Substitutions in a minibinder against a Streptomyces Tox-REase-2 domain-containing protein

The target was a Tox-REase-2 domain-containing protein from Streptomyces.

Target sequence: MYQMRVAGYPERQVPLPAAATGKSGKRLMVDGMRRVDGYAIEAKHVRDPGKCATYRSIDRVNKTLGTPPKLDKNGAVKFDPHRDGMYRGDASELARYRAALADPRNDEIRGFEIITNDKPAAPYWQSMMAMSEVNGNARYVP

Starting binder sequence: MSKAMKKFKKKILKYFKKFGVNDEEDLKDVLLYIKMTMFNSSDEEVEELKKFAKKEYKKNIKALKKAQ

Structure prediction before any mutation:
């Protein structure tokens, strides 16, 4: 529902360069394409936007990254769902967006727009896009 | 079952294999991971993933006891 409303149809797959993925033939699914300005659209809908904002806000990111990592019983750094599952996962996704933009086969794609129903998370996504050098913006749409 | 659900269940299985889910605290982290990373989904879909993770956790605990 939300994805259809903000990104349009159909979804499409775009190629990714082998250098960025380590494998040839890898592709990225984008939620929509706005041909008038060349933006690929990515929807980030959450079911409980107020509660999810406590995890994807600038203040929460700073708190998480400022906390020393926990160690498992073998002394290895323990998986942290915020740092390793969410923030690093989001950065990895954005790295794929950057790689897609750099591929000459995708010359019709000039940038990405991330659209979310989680109002406090829009600045988070904007900051993550800037740090990942992904041309585009993030926007709140209820 | 949708493509998105199949893909996310595979992510959960990878989590168990790569990082280990050996106690209740680890299970809580998997459940939080699902909550934070499942976009464009219904409450029913998220609940199904949580049930799947709890079922896999029970299997994993049984396997760990058997290996001891």
């Amino acid at each position: 529902m939300y994805q259809m409303r903000v990104a349009g149809y159909p979804e499409r797959q775009v190629p990714l360069p082998a250098a960025a993925t380590g494998k040839s033939g890898k592709r990225l699914m984008v939620d929509g394409m706005r041909r008038v300005d060349g933006y690929a659209i990515e929807a980030k809908h959450v079911r409980d936007p107020g509660k999810c904002a406590t995890y994807r806000s600038i203040d929460r990111v700073n708190k998480t990254l400022g906390t020393p990592p926990k160690l498992d019983k073998n002394g290895a750094v323990k998986f942290d769902p915020h740092r390793d599952g969410m923030y690093r996962g989001d950065a990895s996704e954005l790295a794929r967006y950057r790689a897609a933009l750099a591929d000459p086969r995708n010359d019709e794609i000039r940038g990405f727009e991330i659209i979310t129903n989680d109002k406090p998370a829009a600045p988070y996504w904007q900051s993550m896009m800037a740090m990942s050098e992904v041309n585009g913006n993030a926007r709140y749409v209820p | 079952m949708s493509k998105a659900m199949k893909k996310f269940k595979k992510k959960i299985l990878k989590y168990f294999k790569k990082f280990g889910v050996n106690d209740e605290e680890d299970l809580k982290d998997v459940l939080l991971y699902i909550k934070m990373t499942m976009f464009n989904s219904s409450d029913e879909e998220v609940e199904e993933l949580k049930k799947f993770a709890k079922k896999e956790y029970k299997k994993n605990i049984k396997a760990l006891k058997k290996a001891q």

All structures and outcomes were predicted by computer, with nothing measured in a laboratory.

The first variant carried M36L. In the binder's second helix, Met36 lay against target Tyr55, Pro81, His82 and Met86, and its backbone hydrogen-bonded to target Arg56. Predicted affinity rose sharply, and the substitution was kept. Leu36 made the same contacts, so these did not explain the gain, though the less flexible leucine may have lost less freedom on binding.

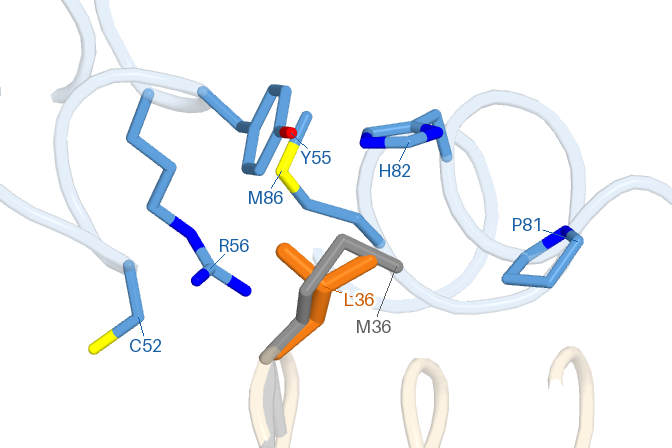
M36L is shown with the old side chain in gray, the new in orange, and target residues including Tyr55, Pro81, His82 and Met86 in blue. These views use one predicted model apiece and draw its polar contacts as dashes; the text goes by what most predictions agree on, which may be fewer bonds.

Y15R/F39Y changed binder Tyr15, which touched target Phe79, and binder Phe39, a loop residue resting on target Lys44, Val46, Arg56 and Trp125. The variant ranked lower and was dropped. Arg15 still reached Phe79, while Tyr39 hydrogen-bonded to Arg56 but left Trp125. Added polarity at either site may have been responsible.

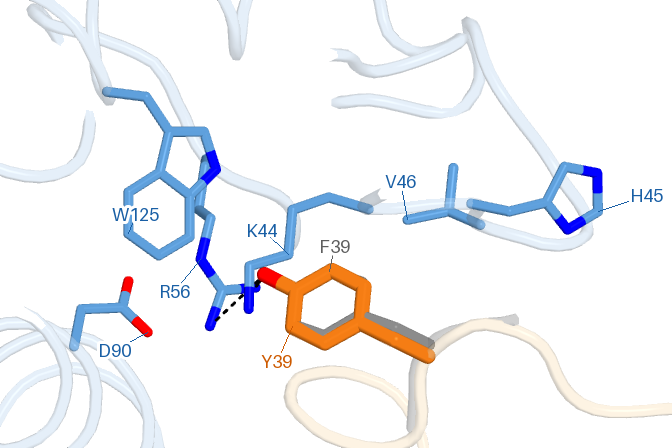
F39Y is shown with target Lys44, Val46, Arg56 and Trp125.

In F19Y/K35D/T37M, the binder's original Phe19 lay on target Phe79, Lys35 grazed target Cys52, and Thr37 brushed target Gly85 and Met86. The combination was predicted to improve binding and became the best design so far. Tyr19 stayed on Phe79, Met37 settled against Gly85, and Asp35 met target Tyr55 and formed a salt bridge with target Arg47. Charge pairing and a longer nonpolar side chain could both have helped.

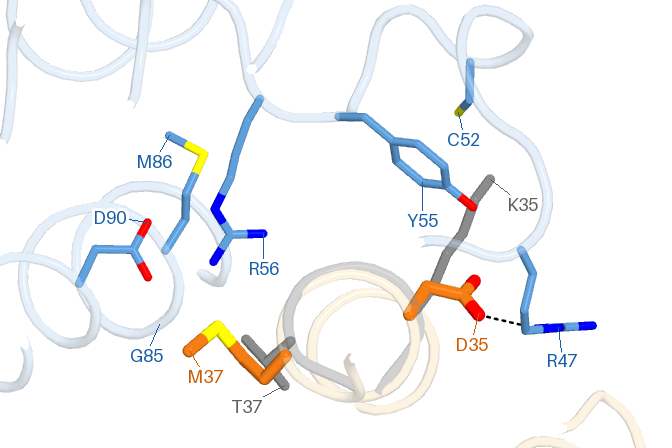
T37M and K35D appear with target Arg47, Tyr55, Gly85 and Met86.

D29L/D35L/D43K replaced three binder aspartates: Asp29, beside target Pro81, and Asp35 and Asp43, both paired with target Arg47. Predicted affinity fell steeply, and the variant was discarded. It could not be placed reliably on the target. Removing three negative charges and adding a positive one probably suited this basic surface poorly.

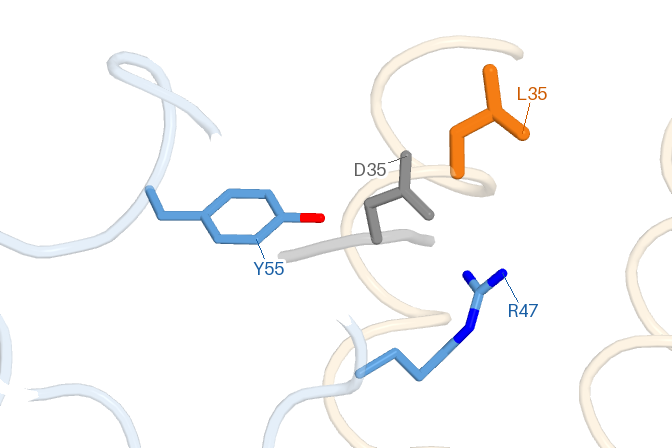
D35L is laid onto the earlier design's pose, beside target Arg47 and Tyr55.

Y19V replaced the ring of Tyr19, which extended from the binder's first helix to target Phe79. It was predicted to weaken binding, so tyrosine stayed. Val19 still touched Phe79, but the binder's loop rearranged its contacts, gaining some and losing those with target Ala43 and Trp125. A small branched side chain may have covered Phe79 less well than a ring.

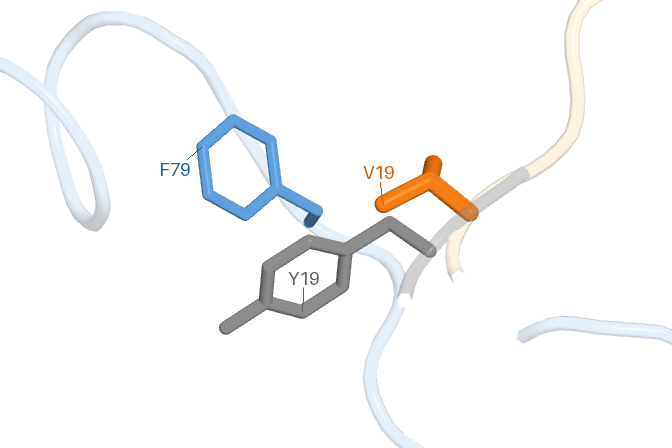
Y19V is shown next to target Phe79.

Y19R/Y33F altered two binder tyrosines that both touched target Phe79, with Tyr33 also meeting target Gly85. The pair ranked far lower and was set aside. No dependable model of the complex emerged, leaving it unclear whether the new charge at position 19 or the missing hydroxyl at 33 mattered more.

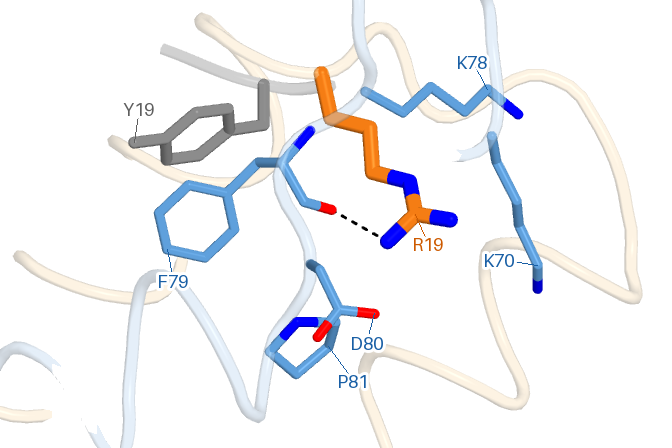
Y19R appears with target Lys78, Phe79, Asp80 and Pro81.

Y15V/N40Q changed binder Tyr15, on target Phe79, and binder Asn40, which hydrogen-bonded to the backbone of target Ala43 and His45. Predicted affinity rose, and both substitutions joined the best design so far. Val15 kept the Phe79 contact, while Gln40 traded the hydrogen bonds for packing against target Lys44 and His45. Binder Tyr19 now also reached target Lys78 and Asp84, although binder Asp35 lost its salt bridge. The smaller valine may have let Tyr19 settle closer, but neither substitution was tested alone.

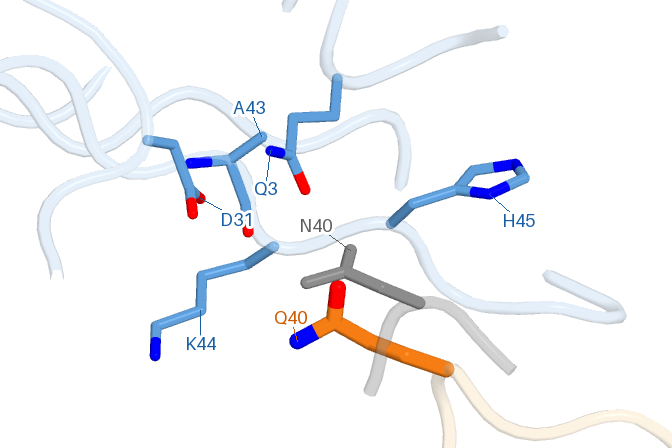
N40Q is shown with target Ala43, Lys44 and His45.

L32F/L36Y/S41D replaced the two binder leucines that shared target Tyr55 and Pro81, along with binder Ser41, whose backbone bonded to target Arg47. The variant was predicted to impair binding severely and was not kept. Phe32 found no stable partner, Tyr36 lost target Pro81, His82 and Arg56, and Asp41 only grazed Arg47. The rings were plausibly too bulky for the space the leucines had filled.

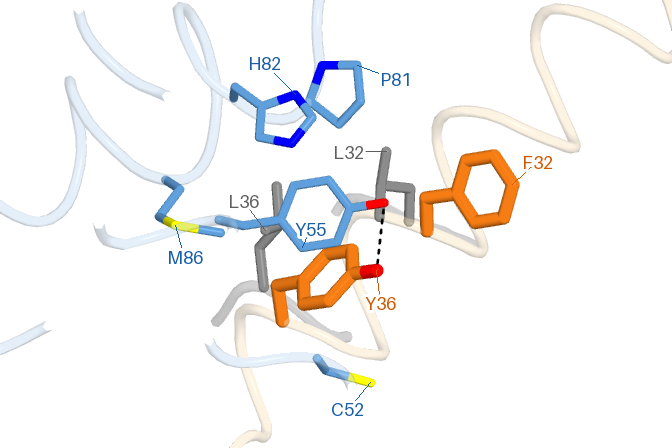
L36Y and L32F appear with target Cys52, Tyr55, Pro81, His82 and Met86.

L32E/Q40N/D43E involved binder Leu32, on target Tyr55 and Pro81, binder Gln40, on target Lys44 and His45, and binder Asp43, paired with target Arg47. Predicted affinity hardly moved, and the best design so far stood. Glu32 left Tyr55 but hydrogen-bonded to target His82, and Asn40 regained its bonds to the target backbone. Meanwhile, the salt bridge and the binder's backbone bonds to Arg47 disappeared. These gains and losses may have cancelled.

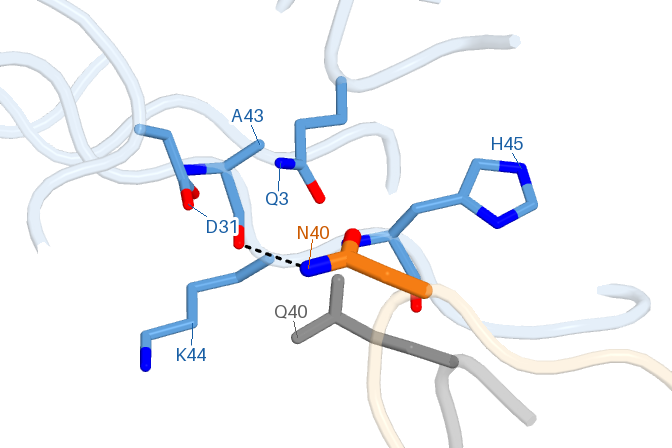
Q40N is shown beside target Ala43, Lys44 and His45.

M37Y put a ring at the end of the binder's second helix, where Met37 lay against target Met86 and Gly89. This variant ranked much lower, and methionine was retained. Tyr37 kept Gly89 but lost Met86. A rigid ring probably followed the surface of this target helix less well than a flexible chain.

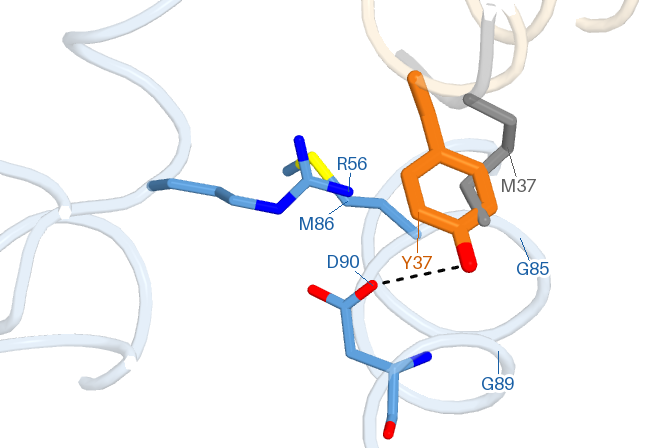
M37Y appears with target Gly85, Met86, Gly89 and Asp90.

L36A/S41T changed binder Leu36, nestled among target Tyr55, Pro81, His82 and Met86, and binder Ser41, bonded to target Arg47. The pair was predicted to weaken binding and was dropped. The binder shifted, Ala36 no longer reached Pro81 or His82, and Thr41 scarcely met Arg47. Alanine may have left the pocket underfilled, though threonine could also have contributed.

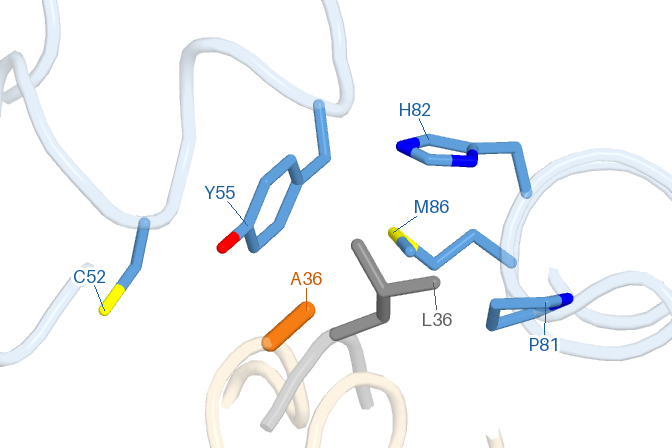
L36A is shown among target Tyr55, Pro81, His82 and Met86.

Y19W/L32W/Y33T replaced binder Tyr19, on target Lys78, Phe79 and Asp84, binder Leu32, on target Tyr55 and Pro81, and binder Tyr33, on target Phe79 and Gly85. Predicted affinity fell greatly, and the variant was rejected. Its position on the target was too uncertain to assign contacts. The tryptophans may have crowded the interface, or threonine may have left Phe79 partly uncovered.

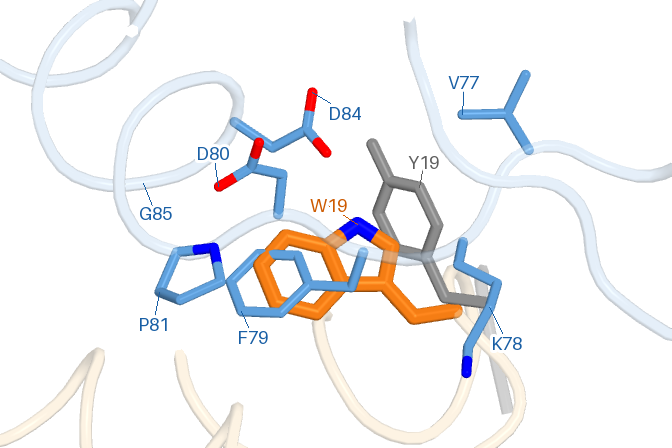
Y19W is overlaid on the earlier design's pose, with target Lys78, Phe79 and Asp84.

L36V removed one carbon from binder Leu36, which occupied the pocket of target Tyr55, Pro81, His82 and Met86. The variant ranked about level with the best design so far, which kept leucine. Val36 held Tyr55, Met86 and the backbone bond to target Arg56, but lost Pro81 and His82. Those two contacts therefore seemed dispensable, and their loss alone was unlikely to explain the alanine variant.

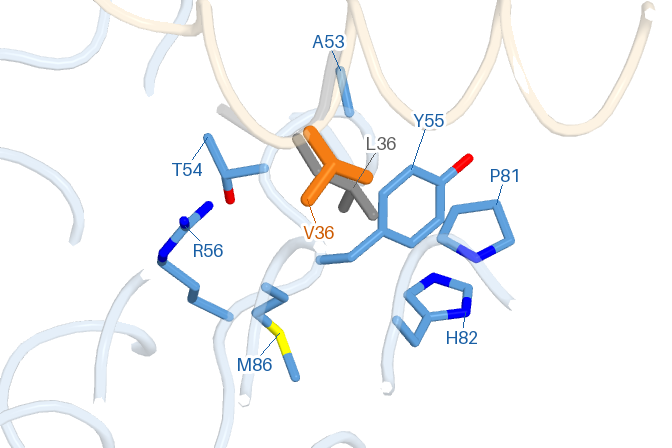
L36V appears with target Tyr55, Arg56, Pro81, His82 and Met86.

M37V/Q40M/D43N altered binder Met37, on target Met86 and Gly89, binder Gln40, on target Lys44 and His45, and binder Asp43, salt-bridged to target Arg47. It was predicted to impair binding markedly and was discarded. Val37 made no lasting contact, Met40 kept only His45, and Asn43 offered Arg47 a hydrogen bond in place of the salt bridge. Shorter reach at 37 and the missing charge at 43 were both plausible causes.

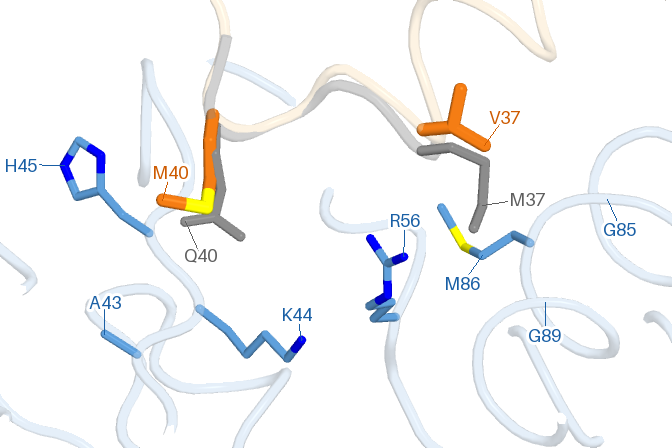
M37V and Q40M are shown with target Lys44, His45, Met86 and Gly89.

In V15F/L32W, rings replaced binder Val15, on target Phe79, and binder Leu32, on target Tyr55 and Pro81. The pair ranked far lower and was not kept. Both rings preserved those contacts, and Trp32 even hydrogen-bonded to target His82. However, binder Tyr19 lost target Lys78 and Asp84, and binder Asp43 approached the like charge of target Asp48. The added bulk may have displaced neighboring side chains.

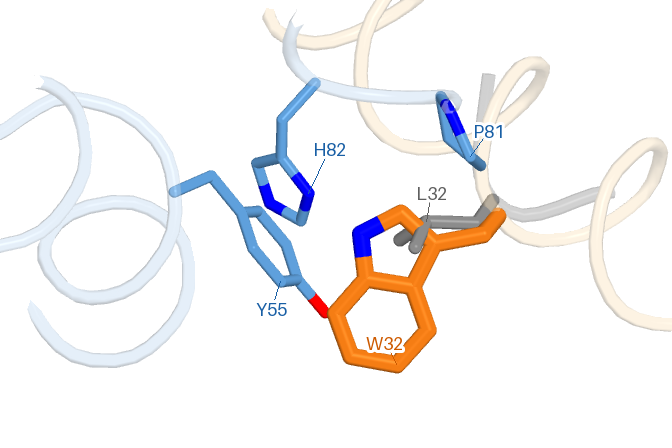
L32W appears with target Tyr55, Pro81 and His82.

L36V/F39A changed binder Leu36, in its pocket beside target Tyr55, and binder Phe39, which lay across target Lys44, His45, Val46 and Arg56. Predicted affinity fell sharply, and the variant was dropped. Ala39 made only backbone bonds to target Arg47, and Val36 lost its bond to Arg56. Since L36V alone had been about neutral, removing the Phe39 ring was the likely cause.

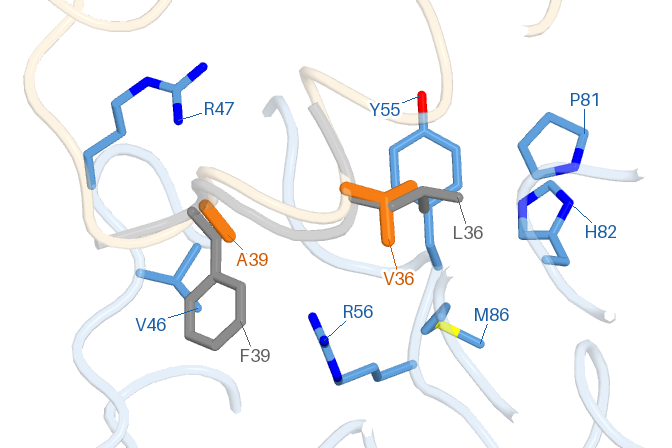
F39A and L36V are shown with target Val46, Arg47, Tyr55, Arg56 and Met86.

The best design overall carried Y15V/F19Y/K35D/M36L/T37M/N40Q. It ranked far above the starting binder, and its interface was modelled with confidence.

Final binder sequence: MSKAMKKFKKKILKVFKKYGVNDEEDLKDVLLYIDLMMFQSSDEEVEELKKFAKKEYKKNIKALKKAQ

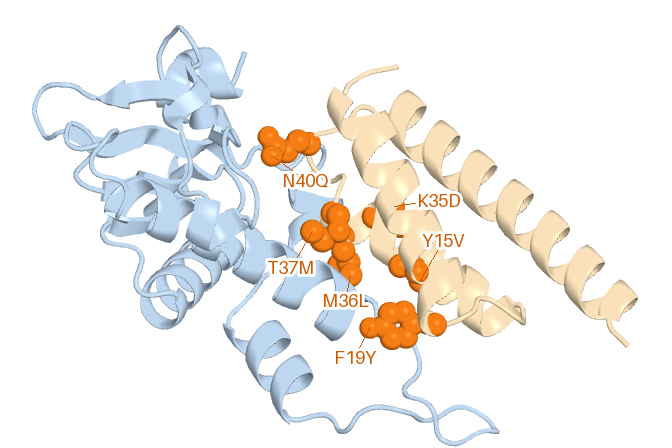
The whole final complex is shown with the target in pale blue, the binder in pale orange, and side chains that differ from the start as orange spheres.

The predictions favored an interface carried by the binder's second helix and the loop after it. Position 36 suited a medium aliphatic side chain, leucine or valine, against target Tyr55 and Met86. Position 37 suited a flexible methionine along the target helix, and position 39 a phenylalanine over target Lys44, Val46 and Arg56. Tyrosine did better than valine at binder position 19, beside target Phe79.

Evidence from combined substitutions was less direct, but it favored binder Val15 and Tyr33 around target Phe79, an amide at 40, serine at 41, and acidic residues near target Arg47. The predictions argued against rings at binder positions 32, 36 and 37, against small side chains at 19, 37 and 39, and against stripping negative charge from the surface facing Arg47.